User: What surface of translation initiation factor IF-1, from Bacteria candidate phyla, does this 94-residue minibinder cover?

Target: MAIVKNSNKSLDPKKTFKVRGTIIETMPGTKFKIGIKLQEQEHEITGYISGKMRMHYIKLQVGDEVEVEMTPYDLKKGRIIYRY

Starting binder: SEELVEEMIESHVEALEDVVANPGDEKKEEAASSSSFDLFKMSGLSPERFAELFAKKVGEEYAEKVAKLLVKEANKQGDPEFKKFVKKVKKLLQ

Computed backbone of the complex, before any changes:
Amino acid sequence: MAIVKNSNKSLDPKKTFKVRGTIIETMPGTKFKIGIKLQEQEHEITGYISGKMRMHYIKLQVGDEVEVEMTPYDLKKGRIIYRY
Amino acid sequence: SEELVEEMIESHVEALEDVVANPGDEKKEEAASSSSFDLFKMSGLSPERFAELFAKKVGEEYAEKVAKLLVKEANKQGDPEFKKFVKKVKKLLQ
Repeated sequence: MAIVKNSNKSLDPKKTFKVRGTIIETMPGTKFKIGIKLQEQEHEITGYISGKMRMHYIKLQVGDEVEVEMTPYDLKKGRIIYRY
Repeated sequence: SEELVEEMIESHVEALEDVVANPGDEKKEEAASSSSFDLFKMSGLSPERFAELFAKKVGEEYAEKVAKLLVKEANKQGDPEFKKFVKKVKKLLQ
């Protein structure tokens, strides 16, 4: 989306970004350890399944590639929104 | 890719600007500044390159307050590479 400049500028603190990762480990409470790779470096984050995926009974396994939605306020966790 | 890191930086700078524009929530401020350190470490970029990308996204009206927040975080973390980043970004924002 082209950003239409709204000059009255309420900054949007809810802006999110998406990263691709791989399920490394399942965790209690429908949480997952996810490996992500940025600039040739591996990092681990904690993922939790989105309500939409839960409603569609999506089951995740170690090795699955997923899309994770994250906020700029907490880079240690994210919401799993898609399984590739 | 560096494109994803640039996107993460843009989103993060917007969060920092929001925090300095709307003071009064110390936990939110601390979370945002701590995430600056996390993002720097995750980026895999040199302090100089990270500062270049970071500074491009900071609005003029918030530059002083963002810089102050980053200095506070750098002192808290004690990480030499992050301190290099903060020094460089302060220079770029002047």

Model: Its first two helices lie across the target's strand residues F17, V19, L38 and H43 and the loop from P72 to K76. Much of this surface is nonpolar, bordered by polar target residues such as K15 and Q39. Every structure and binding outcome here comes from a prediction, with nothing measured.

User: What happens in the first trial, with M42L in the binder's second helix?

Model: M42L comes out behind the starting design in the prediction. M42 rests against target L38, H43 and L75, and its backbone hydrogen-bonds to H43. Leucine is also nonpolar, but shorter and branched, so it may fit that space less well. The variant has no reliable pose to confirm this.

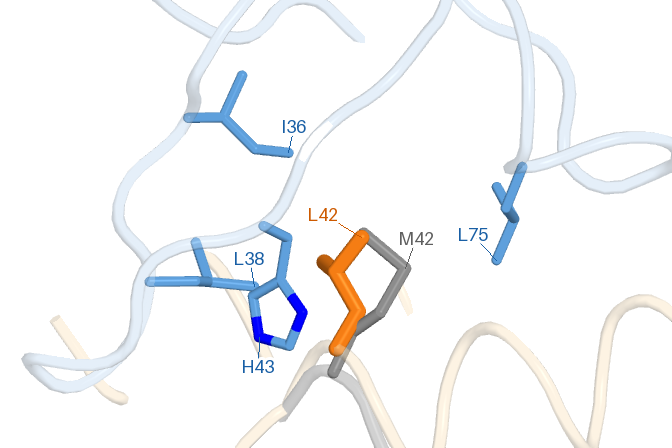
M42L, with the old side chain in gray, the new one in orange and target I36, L38, H43 and L75 in blue. The close-ups each come from a single predicted structure, whose polar contacts are dashed; a bond that most other predictions lack is treated as absent in the text.

User: And an aromatic ring there, M42Y?

Model: M42Y also falls behind in the prediction, so methionine stays. Its pose is again uncertain. Since both a branched and an aromatic replacement lose ground, the site may favor a slender, flexible chain.

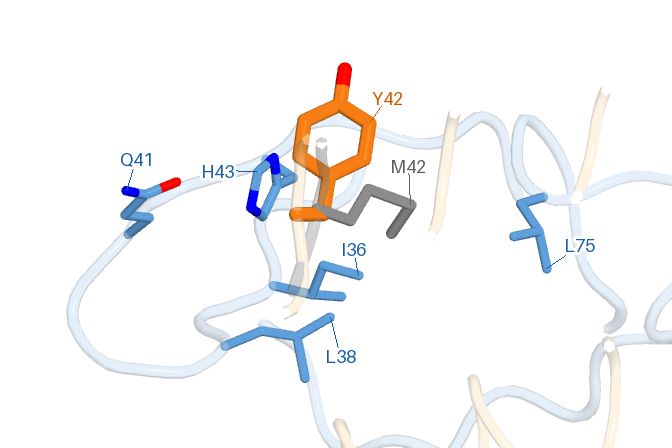
M42Y laid onto the earlier design's pose, with target I36, L38, Q41, H43 and L75.

User: How does A15I fare in the first helix?

Model: The prediction puts A15I about level, and it is not kept. Alanine's methyl group sits against target P72 and Y73. The variant cannot be placed with confidence, so what the larger side chain touches is unclear.

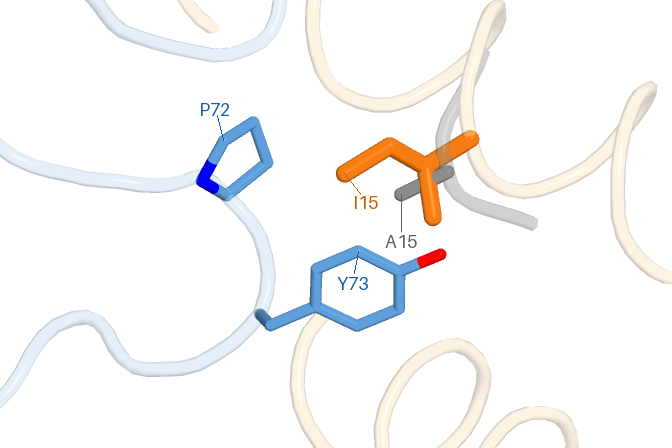
A15I beside target P72 and Y73.

User: What about D18E, further along that helix?

Model: D18E comes out about even, leaving the starting design in place. Aspartate contacts target P13 and hydrogen-bonds to Y73, whereas the longer glutamate only grazes target D12, K15 and Y73. Binder H12 also loses its hydrogen bond to the target's P72 backbone, so these contacts may not be decisive.

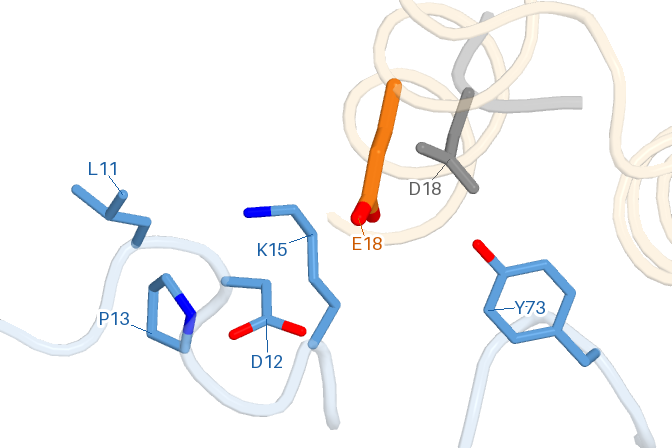
D18E with target L11, D12, P13, K15 and Y73.

User: What does S11I do, also in the first helix?

Model: S11I comes out ahead in the prediction and becomes the best design so far. Serine touches target F17, while isoleucine reaches K15 and P72 as well. A larger nonpolar side chain plausibly covers the phenylalanine and proline rings better, outweighing the lost contact between binder D18 and target P13.

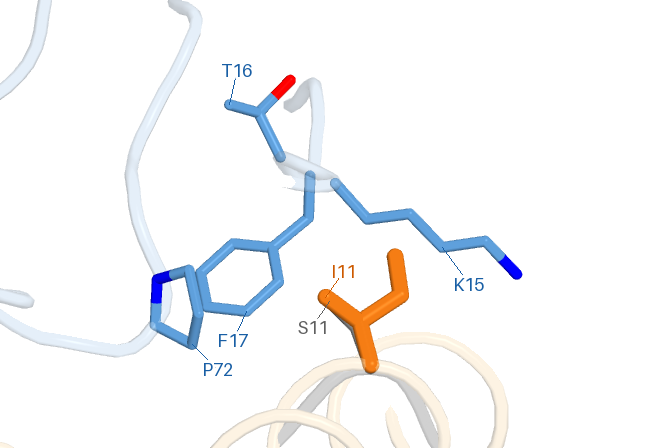
S11I, with the old binder laid onto the new pose, beside target K15, T16, F17 and P72.

User: Building on that, what comes of K28L+S35A in the second helix?

Model: K28L+S35A moves ahead in the prediction, and both mutations carry forward. K28 lies against target Y73 but puts a positive charge near target K14; leucine keeps the ring contact without that charge. S35 hydrogen-bonds to the target backbone at P72, Y73 and D74; alanine gives up those bonds but still touches Y73. Less repulsion and alanine's preference for helices could each help, though the trial cannot separate them.

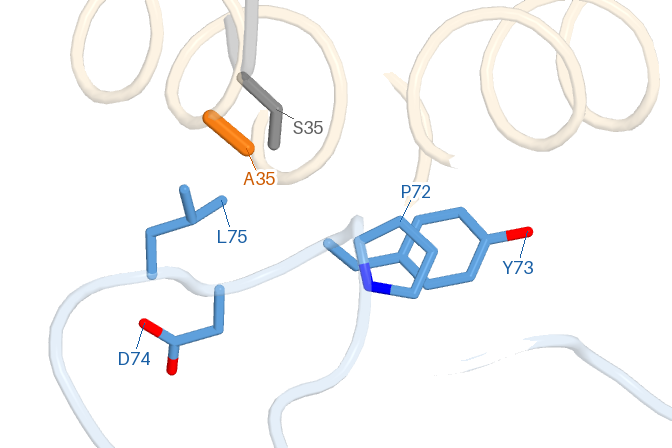
S35A with target P72, Y73, D74 and L75.

User: How about A15S in the first helix?

Model: In the prediction, A15S lands behind the best design so far. Serine meets the same target residues as alanine, P72 and Y73. The likely cost is putting a hydroxyl against those rings with no hydrogen bond to the target in return.

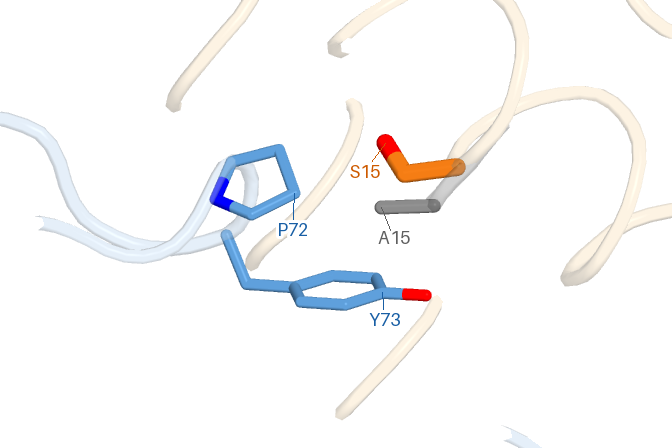
A15S next to target P72 and Y73.

User: What does S1Y do at the binder's N-terminus?

Model: S1Y comes out far behind in the prediction. Serine only brushes target Q39, and tyrosine settles against it. However, the backbone of binder E2 loses its hydrogen bond to Q39, and binder A32 and M42 lose contact with target Y73 and L75, respectively. The bulky ring may shift how the whole binder sits.

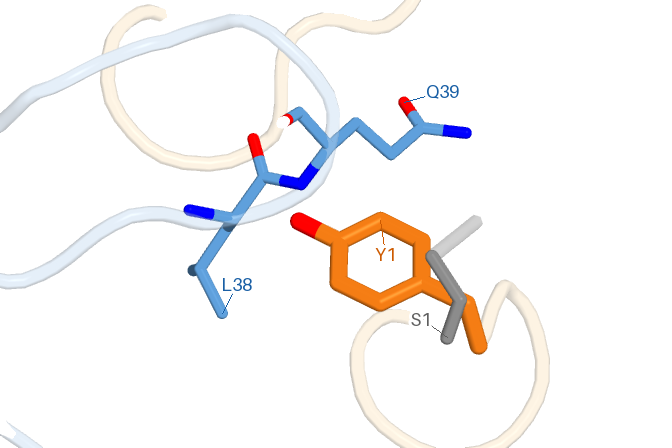
S1Y with target L38 and Q39.

User: And M8F+A15L, both in the first helix?

Model: The pair trails in the prediction and is dropped. F8 touches target F17 and L38 as methionine does, and L15 keeps alanine's partners, P72 and Y73. Binder S1 gains a backbone hydrogen bond with target L38, but binder V19 and A32 lose contact with target Y73. Extra bulk may prop the surfaces apart, though neither mutation can be blamed alone.

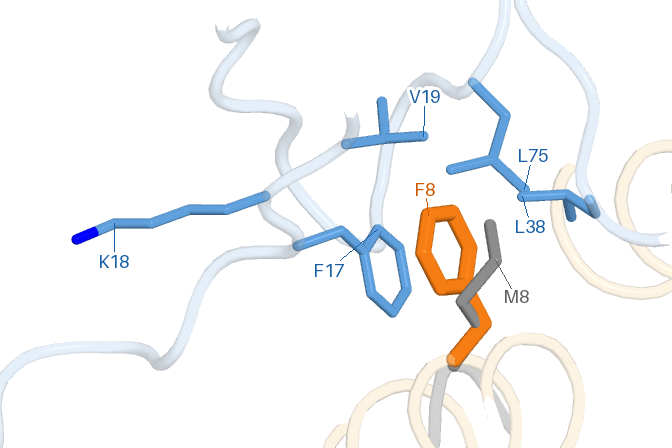
M8F among target F17, K18, V19, L38 and L75.

User: What follows from reversing a charge in the first helix with E6K?

Model: E6K comes out ahead in the prediction and is kept. Neither glutamate nor lysine has a lasting contact with the target here, so the contacts do not explain the gain.

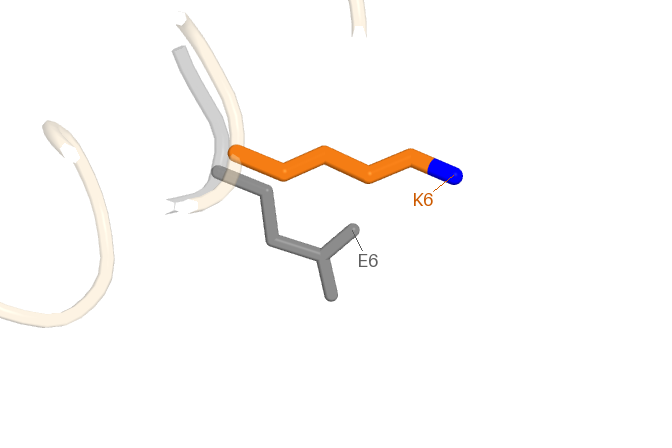
E6K, with no target residue near enough to draw.

User: How does S36L in the second helix compare?

Model: The prediction places S36L ahead, making it the best design so far. Neither side chain steadily touches the target, but other contacts change. Binder M8 now reaches target L75, and binder H12 trades its hydrogen bond to the P72 backbone for packing against target F17 and P72. Binder V5 and I11 lose their contacts with target Q39 and K15, respectively. Leucine may act indirectly, by stabilizing its helix or adjusting how the helices sit together.

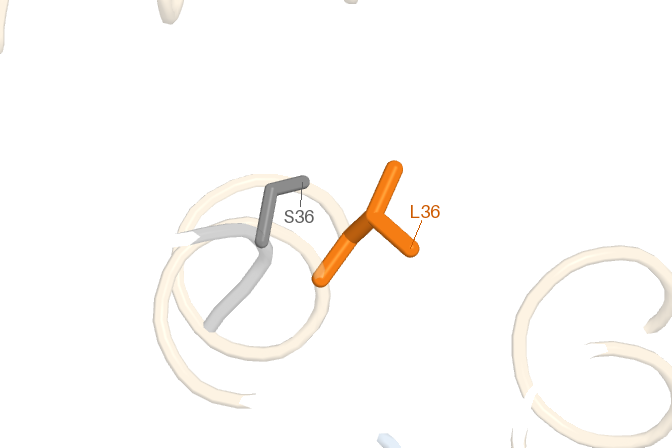
S36L, with no target residue close enough to show.

User: What if the N-terminal side chain is removed, with S1G?

Model: S1G is about level in the prediction, so serine stays. Both residues only skim target Q39, which suggests that the serine hydroxyl contributes little. Either small residue seems tolerated where tyrosine is not.

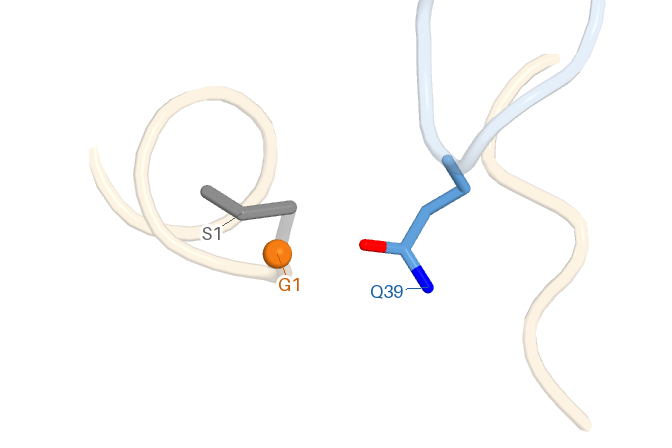
S1G near target Q39.

User: And E61D, in the fourth helix?

Model: E61D leaves the prediction essentially unchanged and is not adopted. Glutamate has a glancing contact with target N6, and the shorter aspartate has no steady partner on the target. With the charge preserved, there is probably little to lose.

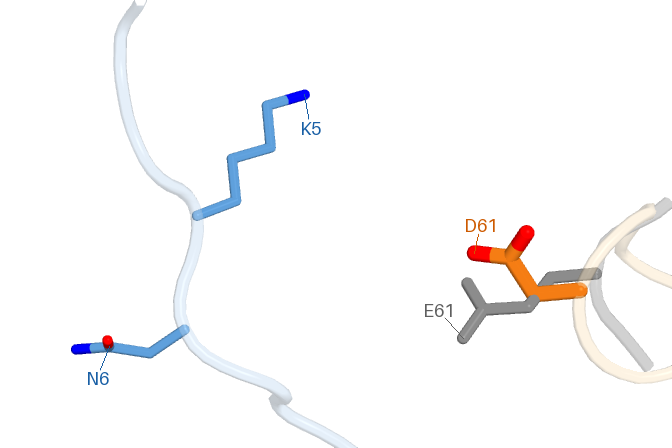
E61D with target K5 and N6.

User: What happens with L39Y in the second helix?

Model: L39Y falls far behind in the prediction. Leucine rests on target L75; tyrosine keeps that contact, touches target L38 and hydrogen-bonds to its backbone. Meanwhile binder E2 loses its backbone hydrogen bond to target Q39, and binder M8 and H12 part from target L75 and F17, respectively. The larger ring seems to make its new contacts at the first helix's expense.

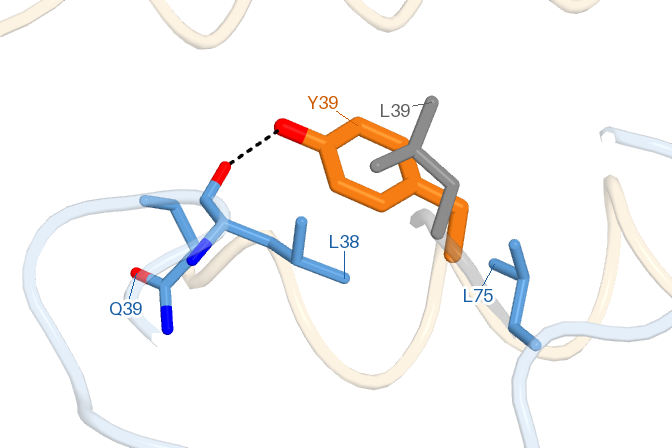
L39Y beside target L38, Q39 and L75.

User: How does L45S do, in the loop after the second helix?

Model: L45S roughly ties with the best design so far, and leucine stays. Packing against target Q39 gives way to a hydrogen bond from serine. Binder V5 also gains a contact with Q39, and the binder's backbone bond to it passes from E2 to S43. This glutamine appears to accept either nonpolar or polar partners.

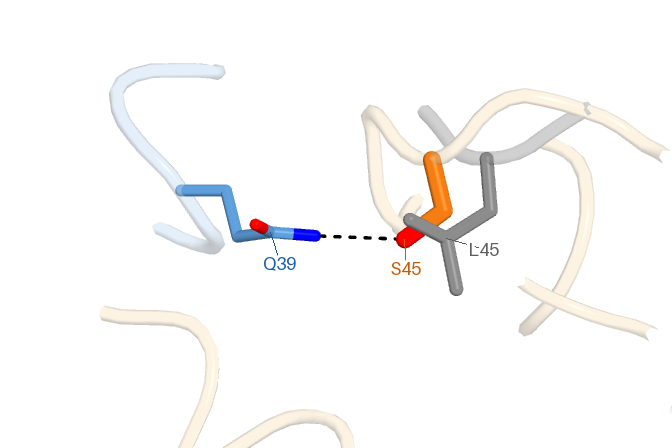
L45S with target Q39.

User: What about Y62W in the fourth helix?

Model: Y62W comes out neither ahead nor behind, and is not kept. Tyrosine lies against target N6 and K9, while tryptophan retains only K9. The N6 contact probably matters little.

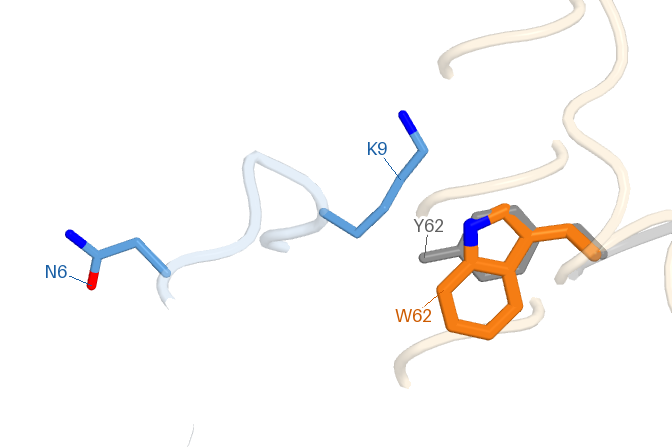
Y62W near target N6 and K9.

User: And G44D, in the loop after the second helix?

Model: The prediction has G44D about even, so glycine remains. Glycine hardly reaches target Q41, whereas aspartate lies against it and hydrogen-bonds to its backbone and to target H43. Binder S1 gains a backbone bond with target L38, and binder M42 reaches target I36. Binder M8 and L45, however, lose target L75 and Q39, respectively, so gains and losses may cancel.

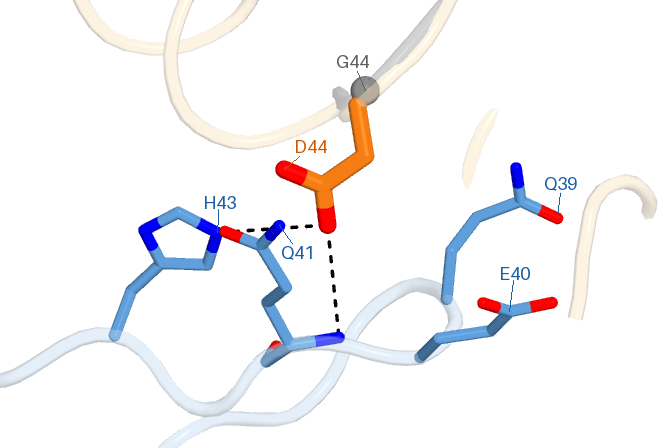
G44D with target Q39, E40, Q41 and H43.

User: Which design is best overall?

Model: The one carrying E6K+S11I+K28L+S35A+S36L. It comes out far ahead of the start in the prediction, with a confidently modelled interface.

Final binder: SEELVKEMIEIHVEALEDVVANPGDEKLEEAASSALFDLFKMSGLSPERFAELFAKKVGEEYAEKVAKLLVKEANKQGDPEFKKFVKKVKKLLQ

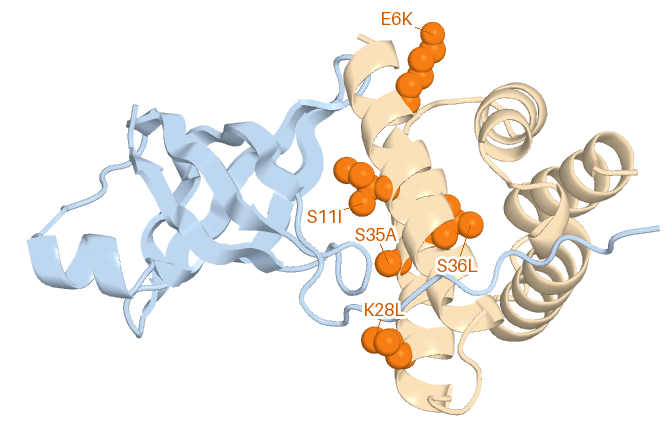
The whole final complex, with the target in pale blue, the binder in pale orange and side chains that differ from the start as orange spheres.

User: So what does this target want from a binder?

Model: The predictions favor closely fitted, mostly nonpolar side chains over target F17, L38, P72, Y73 and L75. On the binder's first helix, that means M8 against F17, L38 and L75, with a branched I11 and the H12 ring against F17 and P72. Alanine is enough at position 15.

On the second helix, they favor flexible M42 among target L38, H43 and L75, and leucine at 39. L28 and A35, tested only together, sit against target Y73. Around this core, binder E14, E17, D18 and D38 form salt bridges with the target's lysines K9, K15 and K76, though no trial removes those charges. Binder K6 and L36 are favored without steady target contact, so positions outside the interface deserve attention too.

The predictions most strongly disfavor tyrosine at binder positions 1 and 39, where new local contacts come with losses elsewhere. They also disfavor serine at 15, leucine or tyrosine at 42, and the bulkier pair M8F+A15L. Added hydrogen bonds from loop positions 44 and 45 bring no predicted gain in binding.